A phenylalanine on one of the target's helices sits amid the binding site, with nonpolar side chains nearby and charged ones around them. The target is a tautomerase cis-CaaD-like domain-containing protein from leotiomyceta, and the binder is a helical miniprotein of 84 residues.

Target sequence: MPKWVFNCNAGVFTAAEKKQIAEGMTKLYTSVGLPAFYCHTHFIELAPENMYAGGETPKALTTVSIYHIARGFDTPQVEAFFFKALDDILRPILKPKGIEWESGIYEARRELWRINGLVPPETGSEMEKKWAKENRVTDEEDLFKVQKLSRL

Starting binder: SSEAEEAMAKLVRSMAQGMMEYAVAGMNGGREEEDKEFIAETLREFGNNLDFLRKLAEYTQENYGDSKAGQIIVAKVEKVMAEQ

The predicted pose of the binder on its target:
């Protein structure tokens, strides 16, 4: 599950720019077989009294928290590819607007991830491919029975 | 060993995915030639490991060979292999 959370100055992004970022980030992950509906792009717009950097009100600042569940970076080369891809999505919008930005990646274990209360399919599995093709949760009742999630 | 095989498979998959994401992002930005050069430079860091490069090309072709980005990556891996 890739989730990108932007904490930004209110009004700094147009609806079209937000959609462009959301589409660009979705293409990253769908290009490697993830279902599109796994990809979340949220913009949290903050009034000046709700956002500080170094104790001061920033004029044009965005922080981007990137949450990856069941995905890690195995080498510095893979990290570099990802951050360059990230720059390709963000720089065309943020740099011309004079926005300074900071990005951080937060990783979590697959075992701590649920969709509709289900444990999602394994990476590269036939069920993941089915969810990707249909762009939705499928076989929910059958998966619920197999996983025995009522035992919490 | 099976641990070494599993580690290699994981590295191959991770590298292929990272390059795919990078290539897709670059195609949208109009920097395709610069992206090809960076991919090739990065792959040359693994130039002494032909087994890894062969597996990377095979995995990328099998999983991403229908995409333009995947085809670019396979071509670059094969180019780096040929340089060895």

Every structure and binding outcome here is a model's prediction, not a measurement. Each variant edits the best design so far and is compared with it.

## Variant 1: A25R

Q: Binder A25, in helix 1, rests against target A85 and D88. What does A25R do?

A: It is predicted to impair binding severely. Arginine forms a salt bridge with D88, but binder R31 loses its packing there. The position may be too cramped for a long side chain.

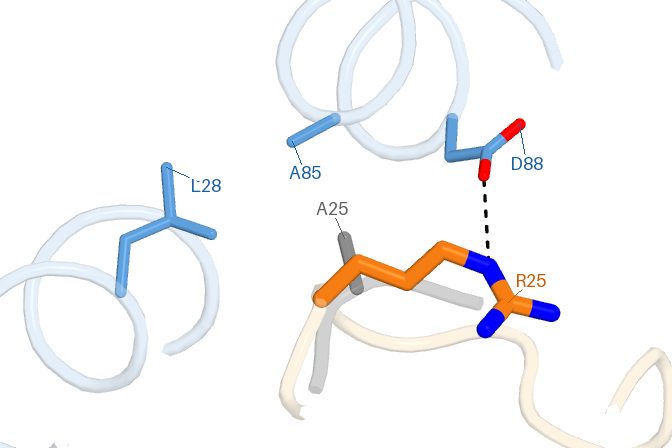
A25R with target L28, A85 and D88; the old side chain is gray, the new one orange and the target's residues blue. Here and below, any dashes link polar atoms that lie close in one sampled model; the text counts only contacts that most of the models share.

## Variant 2: G26R

Q: Next door, binder G26 only grazes target D88. How does G26R fare?

A: It is predicted to be harmless, but offers no gain and is not kept. Arginine makes a salt bridge with D88, perhaps worth no more than the cost of immobilizing a flexible side chain.

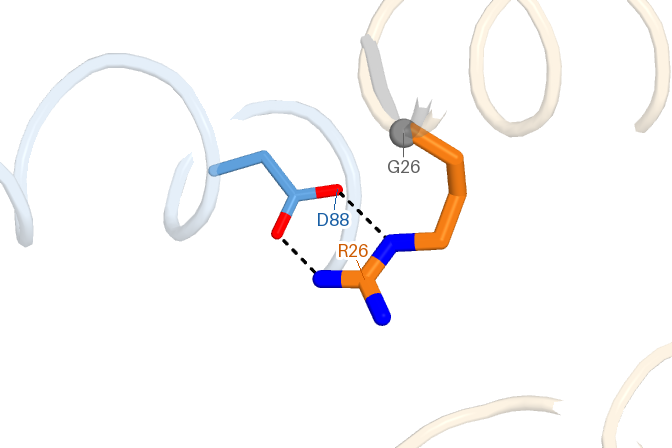
G26R beside target D88.

## Variant 3: T42Y

Q: Binder T42, in helix 2, touches target Q77 and F81. What happens with T42Y?

A: The modelled interaction gets much weaker. Tyrosine keeps both contacts and reaches target A80, but its ring probably crowds the interface.

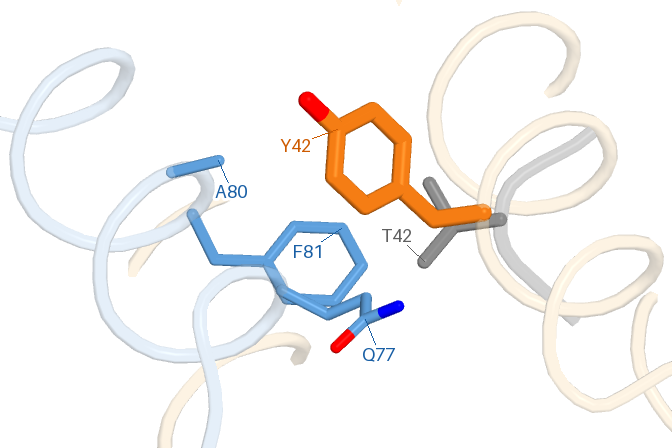
T42Y with target Q77, A80 and F81.

## Variant 4: R31N

Q: Binder R31, in a loop, lies against target D88 and forms a salt bridge with it. What follows from R31N?

A: It is expected to enhance affinity and is carried forward. Asparagine hardly reaches D88, binder A25 also loses that contact, and binder E21 gains target V32. Releasing the bridge may let helix 1 settle differently.

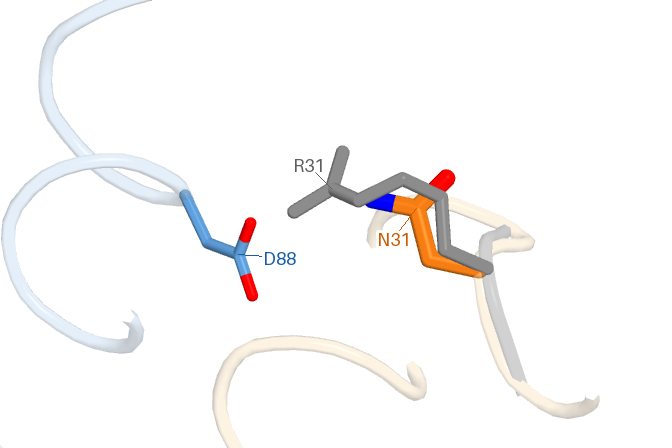
R31N near target D88.

## Variant 5: M19E

Q: Binder M19, in helix 1, leans on target F81. What is the effect of M19E?

A: The variant is far less likely to bind, by the model, and cannot be placed reliably on the target. Burying a carboxylate against a nonpolar ring is probably costly.

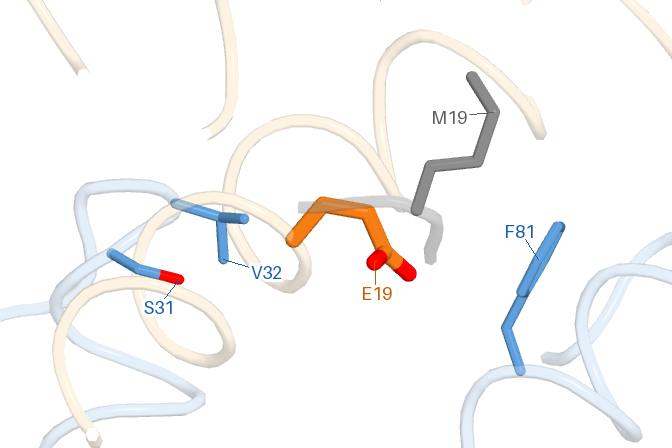
M19E laid onto the earlier design's pose, with target S31, V32 and F81.

## Variant 6: G26A

Q: G26A adds a methyl group where the binder's glycine skims target D88. Does it matter?

A: It is predicted to be harmful. Alanine still scarcely meets D88, while binder A25 gains target I89. The contacts do not explain the loss, nor does size, since arginine is tolerated here.

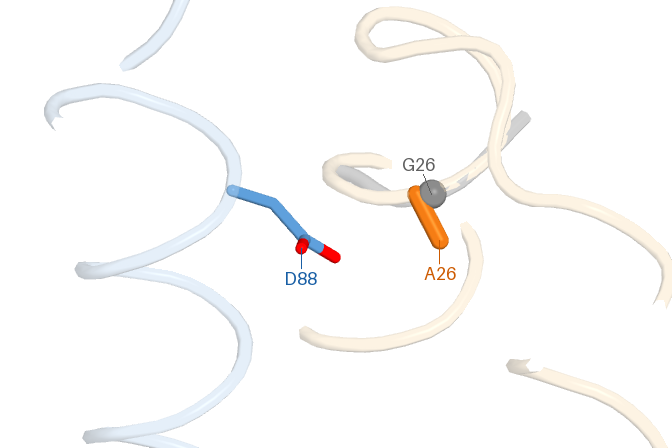
G26A beside target D88.

## Variant 7: F46T

Q: Binder F46, in helix 2, covers target Q77. What comes of F46T?

A: It is expected to reduce affinity. Threonine still touches Q77, but binder E45 loses its hydrogen bond there, and binder S14 shifts its packing from target D74 to V78. The ring may help position its neighbours.

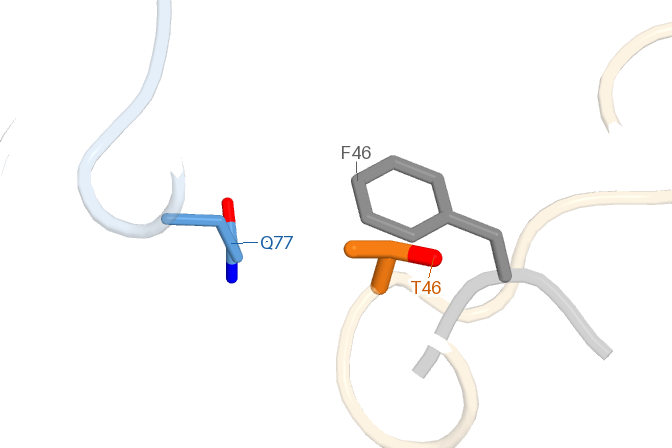
F46T with target Q77.

## Variant 8: K10Y and N31R

Q: Binder K10, in helix 1, forms a salt bridge with target D74, while binder N31 brushes target D88. How do K10Y and N31R fare together?

A: The modelled interaction gets weaker. Tyrosine hydrogen-bonds to D74, binder S14 loses its hold on that residue, and arginine restores the D88 bridge. The result agrees with variant 4, though the tyrosine's share is unknown.

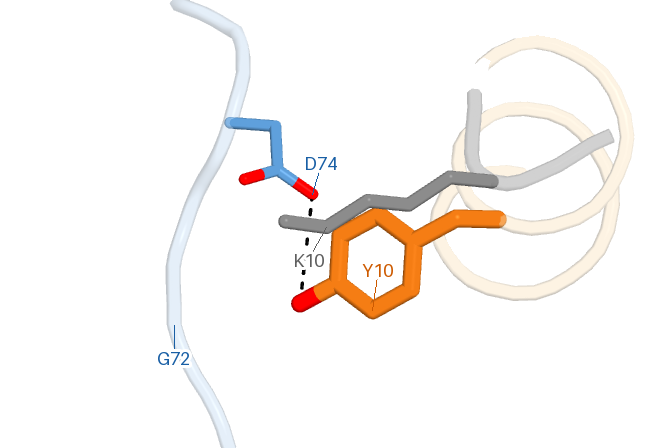
K10Y with target G72 and D74.

## Variant 9: F38I

Q: Binder F38, in helix 2, contacts target F81 and K84. What does F38I change?

A: It is predicted to impair binding greatly. Isoleucine keeps K84 but loses F81, suggesting that this position needs a ring's reach as well as its nonpolar character.

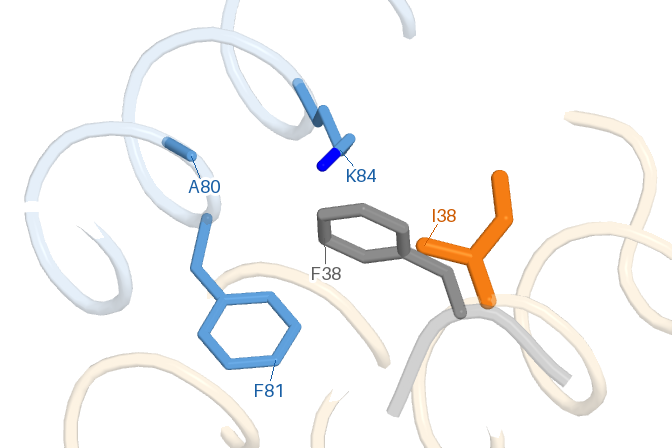
F38I with target A80, F81 and K84.

## Variant 10: E45Y

Q: Binder E45, in helix 2, hydrogen-bonds to target Q77. What about E45Y?

A: It is expected to reduce affinity sharply. Tyrosine merely lies against Q77, and binder M15 loses contact with that residue. The glutamine's amide seems to prefer a well-placed hydrogen-bond partner.

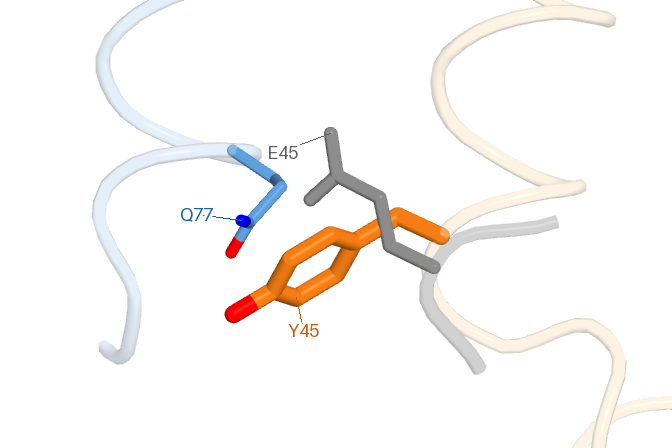
E45Y beside target Q77.

## Variant 11: T42I

Q: T42I replaces the binder's threonine against target Q77 and F81 with another branched residue. What is the result?

A: It is predicted to be very harmful. The contacts are unchanged and give no explanation. Together with T42Y, this hints that threonine's small size or the placement of its hydroxyl matters.

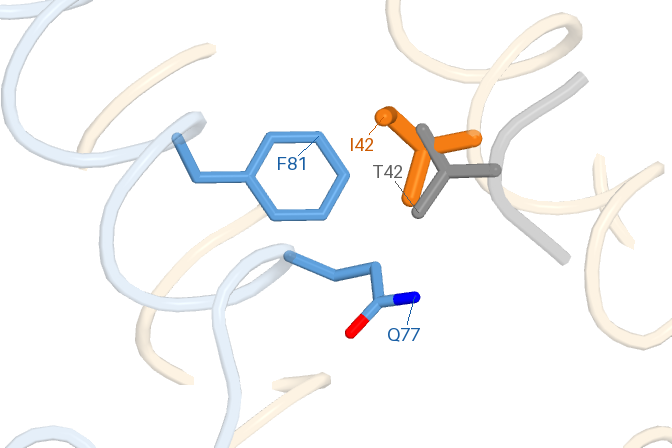
T42I with target Q77 and F81.

## Variant 12: Y22R and E45L

Q: Binder Y22, in helix 1, sits against target F81 and K84, and binder E45 bonds to target Q77. What do Y22R and E45L do?

A: By the model, this variant is much less likely to bind, and no trustworthy arrangement emerges. Losing the aromatic packing, the hydrogen bond or both could be responsible.

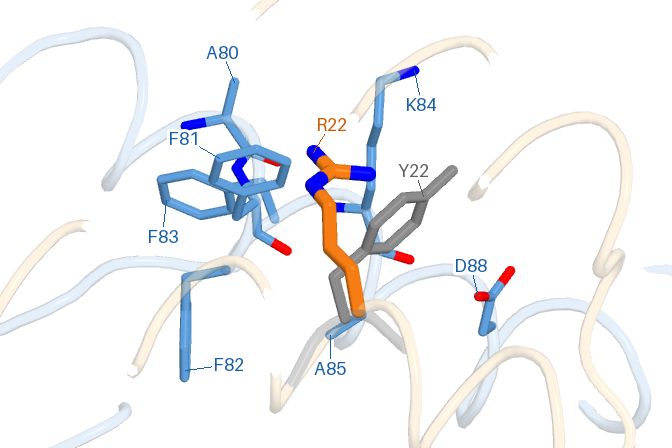
Y22R laid onto the earlier design's pose, with target residues including F81, F82 and K84.

## Variant 13: N31V and E45D

Q: Binder N31 has little contact with target D88, whereas binder E45 hydrogen-bonds to target Q77. How does N31V with E45D compare?

A: The pair is predicted to impair binding. Valine remains marginal to D88 and aspartate keeps the bond, so the contacts reveal no cause. Either the shorter acid or a branched residue in the loop might introduce strain.

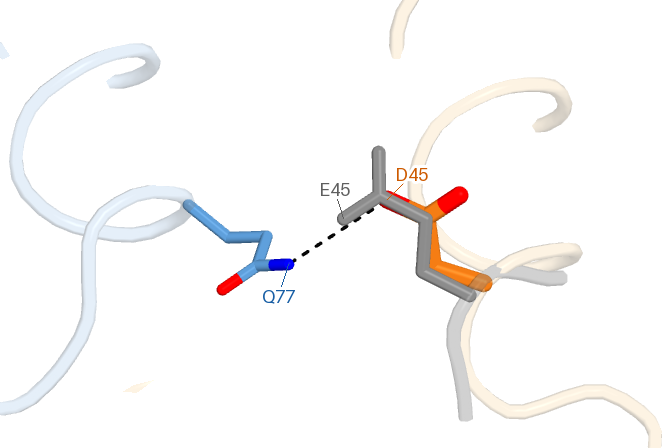
E45D beside target Q77.

## Variant 14: Y22W

Q: Y22W enlarges the binder's ring that touches target F81 and K84. Which way does the prediction move?

A: The modelled interaction gets far weaker. Tryptophan leaves K84, keeps F81 and reaches target L28, Y29, F73 and F82. It may fit awkwardly there: touching more residues need not mean fitting better.

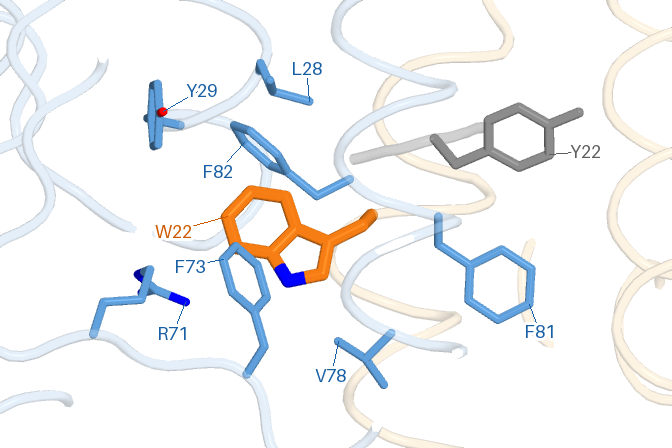
Y22W with target residues including L28, Y29, F73, F81 and F82.

## Variant 15: E21M

Q: Binder E21, in helix 1, touches target L28 and V32 and forms a salt bridge with target R71. What does E21M bring?

A: It is predicted to improve binding and is kept. Methionine gives up the bridge and adds target Y29, F73 and F82, while binder Q17 hydrogen-bonds to R71. Although some contacts with target D74 go, a flexible, uncharged chain probably suits this greasy patch better.

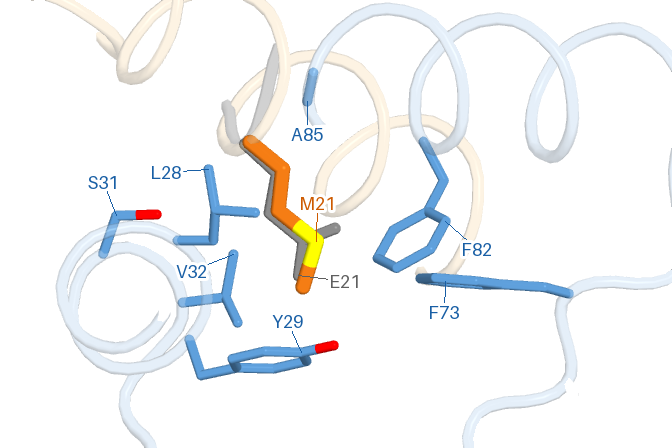
E21M with target residues including L28, Y29, V32, F73 and F82.

## Variant 16: M20R

Q: Binder M20, in helix 1, lies across target S31 and V32. How does M20R turn out?

A: It is expected to reduce affinity greatly. Arginine keeps both contacts and hydrogen-bonds to the S31 backbone, while binder M21 loses target F73. The bond may not repay placing a charge beside nonpolar surface.

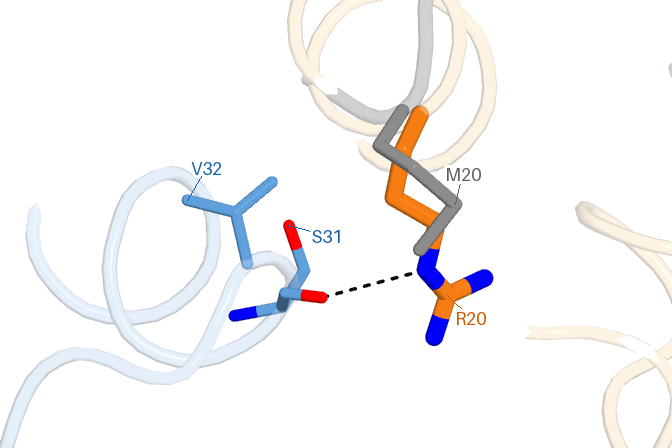
M20R with target S31 and V32.

## Variant 17: D35M and K76L

Q: Binder D35, in helix 2, sits near the like-charged target D88, and binder K76, in helix 4, has no lasting target contact. What happens with D35M and K76L?

A: The pair is predicted to be helpful, and both edits are carried forward. Neither new residue steadily touches the target, though binder F38 gains target A80. Relief of charge repulsion is plausible, as is a steadier fold, but neither edit can be credited alone.

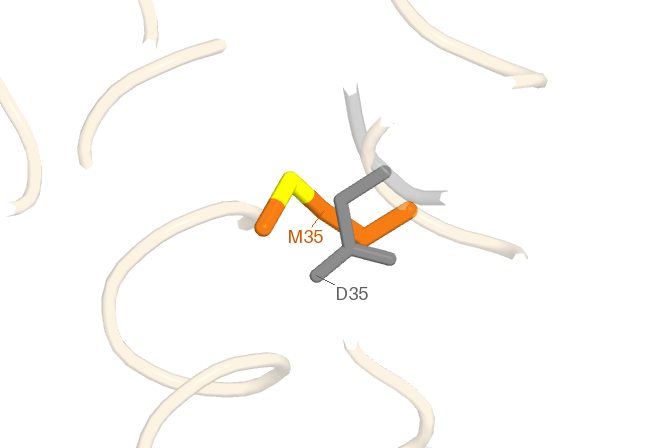
D35M, with no target residue close enough to be drawn.

## Variant 18: A25S and F38Y

Q: Binder A25 meets target A85, and binder F38 meets target A80, F81 and K84. A25S and F38Y each add a hydroxyl; what results?

A: Predicted binding is about unchanged, and the edits are not kept. Serine hydrogen-bonds to target D88, while tyrosine retains F81 and K84 but loses A80. Both may be tolerated, or their effects may cancel.

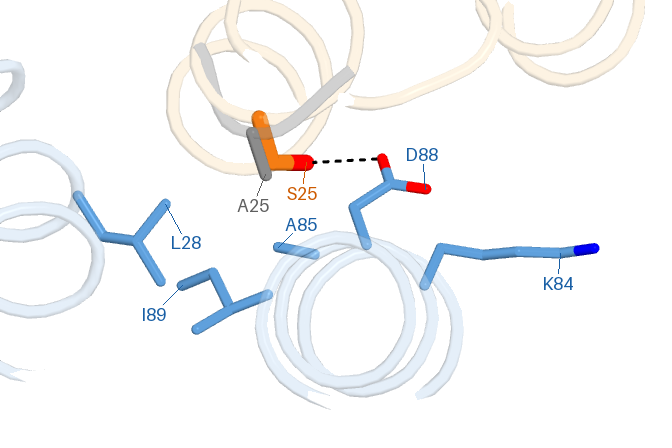
A25S with target residues including A85, D88 and I89.

## What the predictions favor

The best design overall is variant 17, carrying E21M, R31N, D35M and K76L. By the model, it is far more likely to bind than the start, and its interface is predicted with confidence.

Final binder: SSEAEEAMAKLVRSMAQGMMMYAVAGMNGGNEEEMKEFIAETLREFGNNLDFLRKLAEYTQENYGDSKAGQIIVALVEKVMAEQ

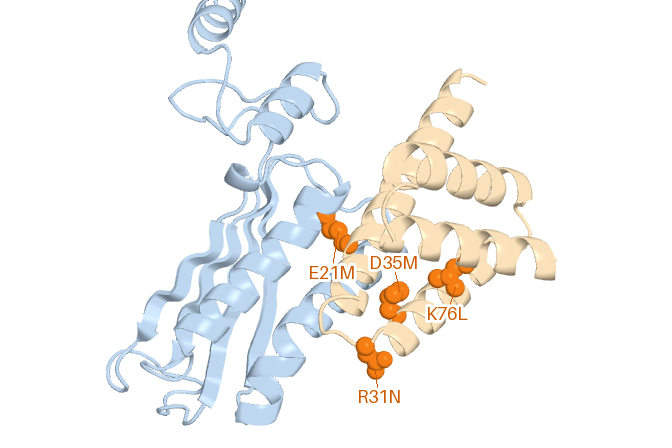
The final complex, with the target pale blue, the binder pale orange and side chains that differ from the start as orange spheres.

The predictions favor surrounding target F81 with binder methionines at 15 and 19, tyrosine at 22, an aromatic ring at 38 and a compact threonine at 42. The target's patch around L28, V32 and F82 suits flexible nonpolar chains, supplied by binder M20 and M21. Target Q77 is best served by a hydrogen bond from binder E45 and cover from binder F46.

Near target D88, the predictions favor a small residue at binder position 25, asparagine at 31 and possibly no negative charge at 35; added salt bridges to D88 bring no predicted gain. They argue against charges at binder positions 19 to 21, extra bulk at 22 or 42, and giving up the rings at 38 and 46.